# Shaping a minibinder for the recombinase domain of XerC

The site on the Tyr recombinase domain of XerC, a tyrosine recombinase from Mycobacterium sp., poses a mixed chemical problem. Arginines and histidines lie alongside aliphatic side chains and loop backbone, so a binder must cover nonpolar surface while compensating the polar groups it strips of water. The starting design is a 69-residue minibinder with three helices. All structures and outcomes here are computed, with no laboratory measurement behind them.

Target sequence: TLPAVLRQDQARDALDAANSGAQQGDPLALRDRLIVEMLYATGIRVSELCGLDIDDVDTSRRLLRVLGKGDKQRTVPFGEPAEQALRAWLTSGRPALATAESGPALLLGARGRRLDPRQARTVVHETVGAVAGAPDIGPHGLRHSAATHLLEGGADLRIVQELLGHSTLATTQLYTHVTVARLRAVHD

Starting design: MTLEERLEKANEFLKEFYKVYNKYESKFSDEQLDLAENLGDLRFLLILNGFEVDIEDIPEIFKEIAESR

Computed backbone of the complex, before any changes:
Amino acid sequence: TLPAVLRQDQARDALDAANSGAQQGDPLALRDRLIVEMLYATGIRVSELCGLDIDDVDTSRRLLRVLGKGDKQRTVPFGEPAEQALRAWLTSGRPALATAESGPALLLGARGRRLDPRQARTVVHETVGAVAGAPDIGPHGLRHSAATHLLEGGADLRIVQELLGHSTLATTQLYTHVTVARLRAVHD
Amino acid sequence: MTLEERLEKANEFLKEFYKVYNKYESKFSDEQLDLAENLGDLRFLLILNGFEVDIEDIPEIFKEIAESR
């Protein structure tokens, strides 16, 4: 049966394909490379990615300030590949798409407004879809792939819990039979 | 249970989860997707912590999310 998440080599192939597509400097290709690189590097939600402002990213320290549910902030590190994608986007991509209506948004749609999460989902599906044998996944599947790869590399489970934004699950054994009402309570 | 065994169980869960999720992804609002993704995250983490998780109710939960607007 097909795997539910990307293997590490498939993730590398998807990222390599996005990087190759961005080599000519097309602004949307630079954006799309950053989308996939940052989602994989940090495991953040697509809505969190699209909500980032320029000031939320510290390129030199490789830190991302993420505002989650309930106005809860967390700081998430990212590595050199995501930094390289970020610098290329900020230098050559964003300036070409930015308009008066862009405001402080880090990522932009083709018209220069804040990137819509639906478009980011499409980008991920298309990027992964170009990799032979890869499952059809979007940003959430990429996030679970990153979590799996961290565990395979020896990361402590607590790190994965923090990545996914659920640092205190000790009392959540009852979620084995969860209702929509309980999902909303945990979500909020 | 070993970490490897728990990862295998988590992968089996994710396979069924994404089968249903992909049917709804284009139809759901951002709020509905956030709720569905929270289900995926919580159950994935429960399995990794060694808990048994119900897989058979996934289609019904997605129907309830679709109706909850």
């Amino acid at each position: 049966t097909l795997p539910a998440v990307l293997r590490q080599d498939q993730a590398r192939d998807a990222l390599d394909a996005a990087n190759s597509g961005a080599q000519q400097g097309d602004p949307l290709a630079l954006r799309d490379r950053l989308i996939v690189e940052m989602l994989y590097a940090t495991g953040i939600r697509v809505s969190e990615l699209c909500g980032l402002d320029i000031d939320d990213v510290d390129t030199s320290r490789r830190l991302l300030r993420v505002l989650g549910k309930g106005d809860k902030q967390r700081t998430v590190p990212f590595g050199e590949p995501a930094e390289q994608a970020l610098r290329a986007w900020l230098t050559s991509g964003r300036p070409a798409l930015a308009t008066a209506e862009s405001g402080p948004a880090l990522l932009l749609g083709a018209r220069g407004r804040r990137l819509d999460p639906r478009q980011a989902r499409t980008v991920v599906h298309e990027t992964v879809g170009a990799v032979a044998g890869a499952p059809d996944i979007g940003p959430h599947g990429l996030r679970h792939s990153a979590a799996t790869h961290l565990l395979e590399g020896g990361a402590d489970l607590r790190i994965v819990q923090e990545l996914l934004g659920h640092s205190t699950l000790a009392t959540t054994q009852l979620y084995t039979h969860v209702t929509v009402a309980r999902l909303r309570a945990v979500h909020d | 249970m070993t970490l490897e065994e728990r990862l295998e169980k988590a992968n089996e869960f994710l396979k069924e989860f994404y089968k249903v999720y992909n049917k709804y992804e284009s139809k759901f609002s951002d709020e509905q997707l956030d709720l569905a993704e929270n289900l995926g995250d919580l159950r994935f983490l429960l399995i990794l912590n060694g808990f048994e998780v119900d897989i058979e109710d996934i289609p019904e939960i997605f129907k309830e999310i679709a109706e909850s607007r």

## 1. L7F

In simulations of the complex, the L7F variant is predicted to bind far less favorably than the starting design, and it is discarded. L7, in the binder's first helix, rests against target L151. Phenylalanine may be too bulky there, but the variant cannot be placed reliably enough to tell.

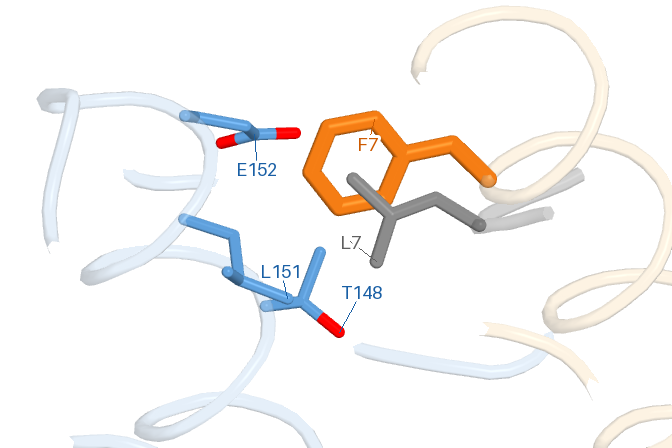
L7F with target T148, L151 and E152, showing the old side chain in gray, the new in orange and target residues in blue. These views use one predicted model apiece and draw its polar contacts as dashes; the text follows the consensus of the predictions, so the two can differ.

## 2. D34L and E52Y

The prediction for D34L with E52Y is poorer binding, so neither is kept. In helix 2, binder D34 forms a salt bridge with target K69, whereas leucine lies against target R45 and A170. The new loop tyrosine reaches target V186, and the binder shifts, drawing its L42 and L45 off target H166. Either mutation could be responsible.

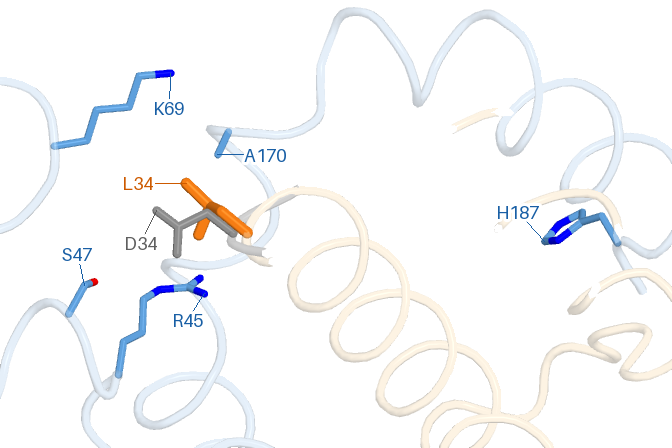
D34L with target R45, S47, K69, A170 and H187.

## 3. Y18S and E37D

With Y18S and E37D in place, predicted binding is about the same, and the starting design stays. Binder Y18, in helix 1, hydrogen-bonds to target H140 and H144 and to the backbone of H140 and G141. Serine keeps only the bond to the H140 side chain, while the shorter acid at binder position 37 scarcely reaches that histidine. New contacts from binder E4 to target T1 may offset these losses.

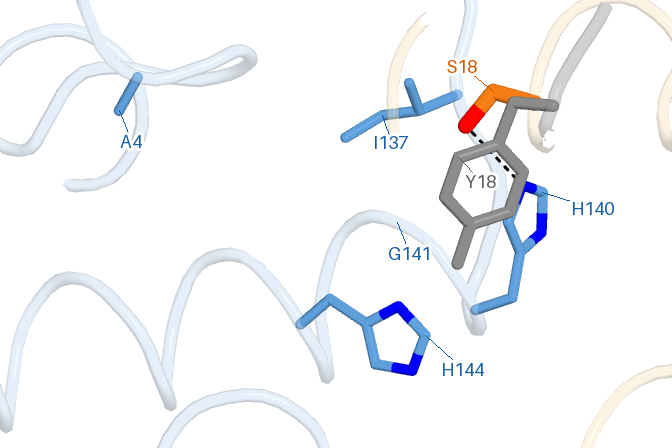
Y18S with target A4, I137, H140, G141 and H144.

## 4. R43G and D54N

R43G with D54N probably worsens modelled binding, and the pair is dropped. Both original residues only graze the target around T176 and H177. The new asparagine meets target R182, but the binder moves and its Y18 loses hydrogen bonding to target H140. Glycine may loosen helix 2, although its effect is not isolated.

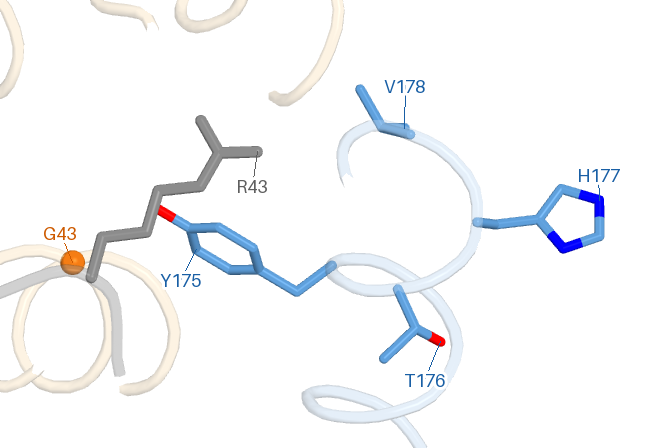
R43G with target Y175, T176, H177 and V178.

## 5. Y18H

In simulations, the Y18H variant is predicted to bind less favorably than the starting design, which is retained. Histidine keeps the hydrogen bond to target H144 and adds one to the backbone of target A4, but gives up those to H140 and G141. In this background, the exchange apparently costs more than it returns.

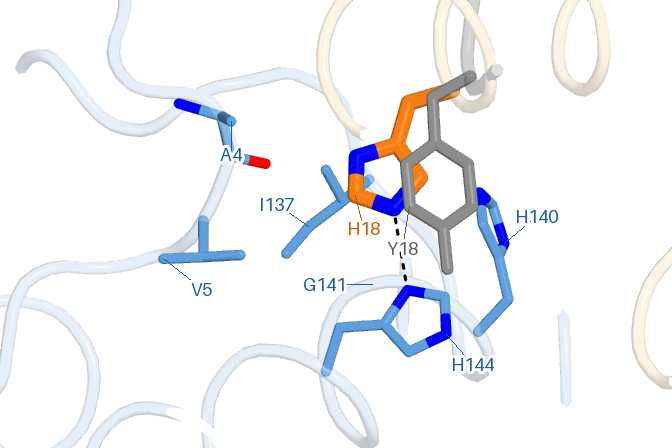
Y18H with target A4, V5, I137, H140, G141 and H144.

## 6. Y18S and N38Q

The computed result for Y18S with N38Q is much poorer binding, and both are rejected. Binder N38, in helix 2, originally lies against target H187; the variant yields no dependable arrangement to compare. Because Y18S is tolerated alongside E37D, suspicion falls on the longer glutamine or on this particular combination.

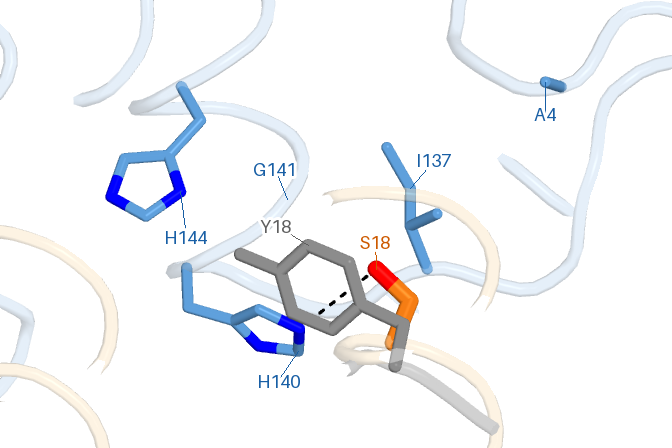
Y18S with target A4, I137, H140, G141 and H144.

## 7. N38L and F44Q

With N38L and F44Q in place, binding is predicted to be far weaker, so the starting design stands. Binder F44, in helix 2, covers target H144, A147 and L164, a largely nonpolar patch that glutamine would plausibly suit poorly. However, the modelled complex is unreliable, and binder N38 is again replaced, so the cause remains open.

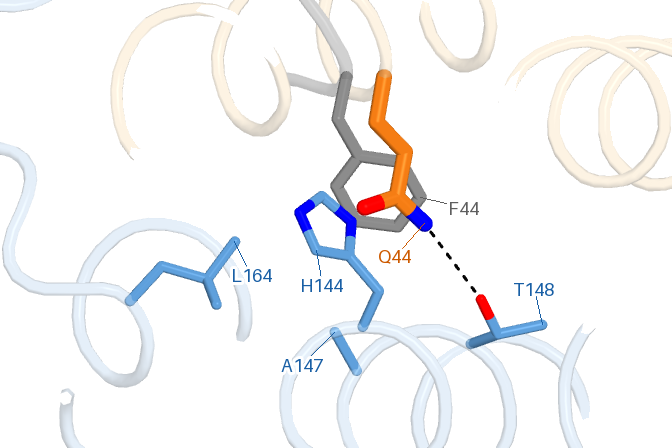
F44Q with target H144, A147, T148 and L164.

## 8. F51E

F51E improves predicted binding greatly and gives the best design so far. In the binder loop after helix 2, phenylalanine leans on target Q173, whereas glutamate hydrogen-bonds to it. A carboxylate likely suits this polar amide better than an aromatic ring does. The gain comes even though binder L46 loses contact with target Y175.

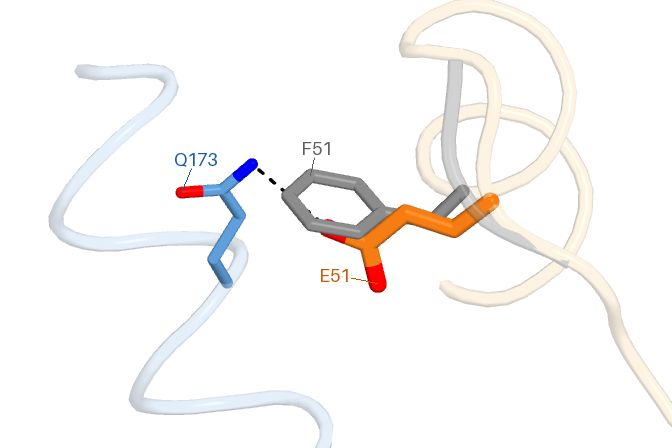
F51E with target Q173.

## 9. L14T

From the simulations, the L14T variant is expected to bind far less favorably than the F51E design and is set aside. Binder L14, in helix 1, sits against target H144. Threonine keeps that contact, adds a hydrogen bond and touches target V5, but the binder shifts, and its N11 and Y18 lose bonds to the target backbone at A4 and H140, respectively. Leucine's bulk may hold the helix in register.

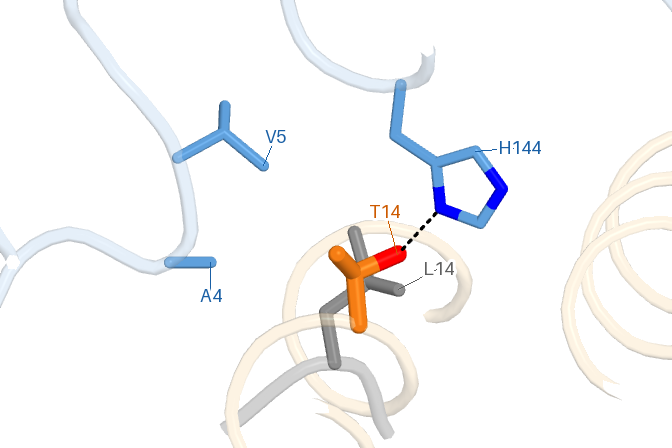
L14T with target A4, V5 and H144.

## 10. S26D and L45E

For S26D with L45E, the prediction is poorer binding, and neither is adopted. Binder position 26 has little target contact in either form. Binder L45 nestles among target Q161, L164 and H166; glutamate hydrogen-bonds to Q161 and H166 but leaves L164, as does binder F44 in the shifted complex. The new bonds may not repay the cost of partly burying a charge.

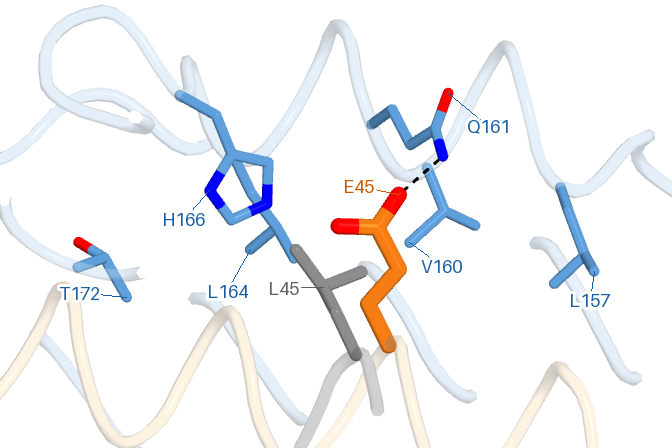
L45E with target L157, V160, Q161, L164, H166 and T172.

## 11. F17L and Y18H

With F17L and Y18H in place, predicted binding is slightly stronger, and both join F51E in the best design so far. Leucine preserves the contact with target H140, while histidine again bonds to target H144 and the A4 backbone. Elsewhere, target R121 trades its salt bridge with binder E25 for one with binder D30. Since Y18H alone is unfavorable in trial 5, its effect may depend on F17L or F51E, or F17L may simply outweigh it.

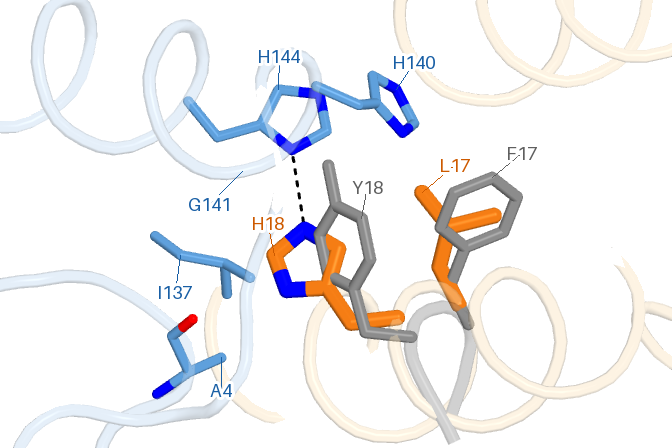
Y18H and F17L with target A4, I137, H140, G141 and H144.

## 12. L39V and L46A

Under L39V and L46A, modelled binding deteriorates, so both helix 2 leucines stay. Valine still touches target L183, but alanine gives up target T172, Q173 and T176 for Y175. Reduced coverage of that stretch is a plausible cause, though the two mutations are not separated.

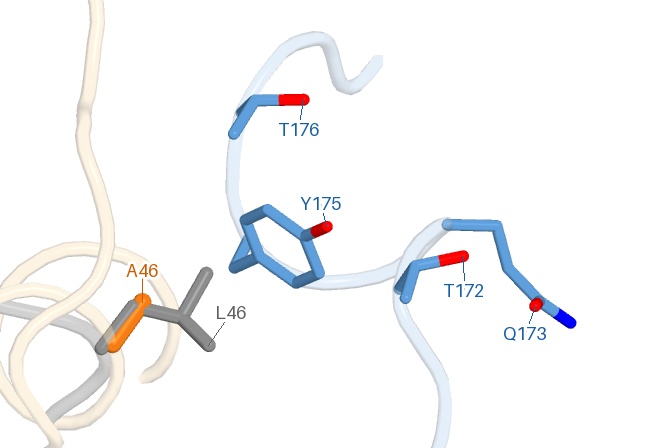
L46A with target T172, Q173, Y175 and T176.

## 13. D41T and L46E

In simulations, the variant with D41T and L46E is predicted to bind far less favorably and is abandoned. Binder D41, in helix 2, forms salt bridges with target R45 and R143 and hydrogen bonds with H140 and H144. Threonine still bonds to target R143 and H144 but cannot balance the arginines' charge. Glutamate at binder position 46 hardly meets the target, and the binder shifts. Lost charge pairing and lost packing may both contribute.

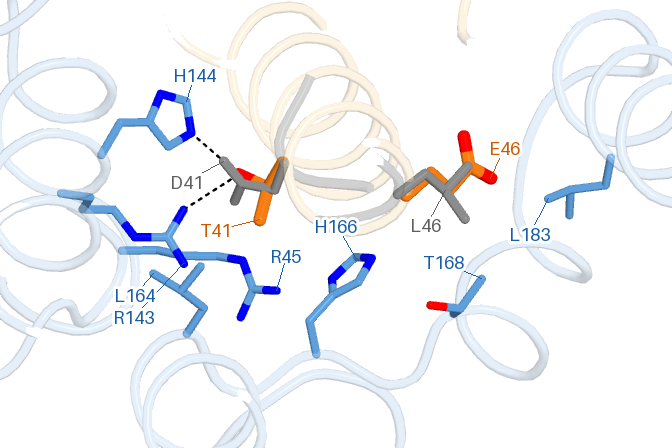
D41T and L46E with target R45, R143, H144, L164, H166, T168 and L183.

## 14. D30W and L46N

The computed outcome of D30W with L46N is poorer binding, and neither is retained. Early in helix 2, tryptophan removes a charge that sits near the acidic target D116, but sacrifices the salt bridge to target R121 and settles against K69. Asparagine at binder position 46 finds no lasting partner. Either loss could underlie the accompanying shift of the binder.

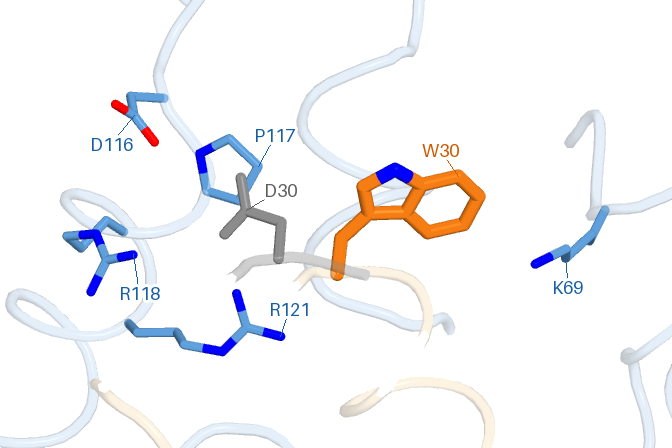
D30W with target K69, D116, P117, R118 and R121.

## 15. K15A and E16V

K15A with E16V improves predicted binding slightly, and both are carried forward. In helix 1, alanine largely relinquishes lysine's contact with target A4, and position 16 has no persistent partner before or after. These local contacts do not explain the gain. It may be indirect, since binder L35, L45 and D54 acquire contacts with target R184, L169 and T176, respectively.

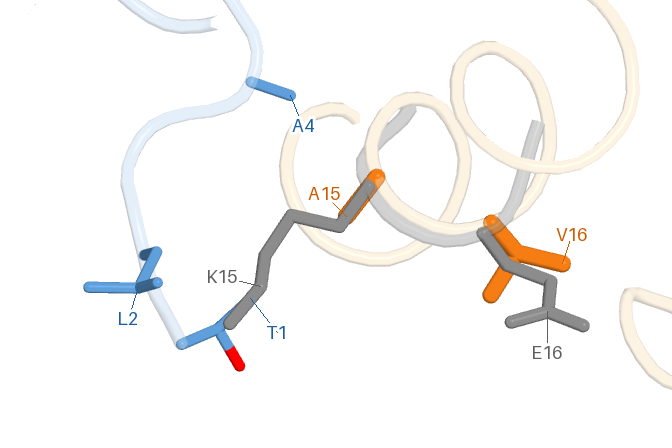
K15A and E16V with target T1, L2 and A4.

## What the predictions favor

The best design overall carries K15A, E16V, F17L, Y18H and F51E. Its interface is modelled with confidence, and it is predicted to bind far better than the starting design.

Final design: MTLEERLEKANEFLAVLHKVYNKYESKFSDEQLDLAENLGDLRFLLILNGEEVDIEDIPEIFKEIAESR

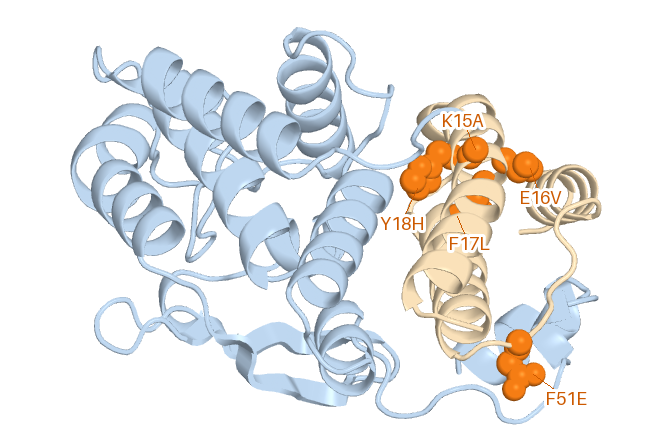
The whole final complex, with the target pale blue, the binder pale orange and side chains that differ from the start as orange spheres.

The predictions favor an acid at binder position 41, facing target R45 and R143, surrounded by substantial nonpolar side chains: binder L14 on target H144, and binder F44 and L45 around target L164. Of these, only L14 is tested alone. Binder position 18 supplies hydrogen bonds near target H140 and H144, with the preferred side chain depending on context. Glutamate in place of phenylalanine at binder position 51 gives the clearest gain, although its bond to target Q173 is not evident in the final complex.

The predictions most directly disfavor phenylalanine at binder position 7 and threonine at 14. Every replacement of binder N38 or L46 also fares worse, as does removing the acid at 30, 34 or 41, though always alongside another mutation. Above all, the models argue against trading well-seated nonpolar packing at the center of this interface for extra hydrogen bonds.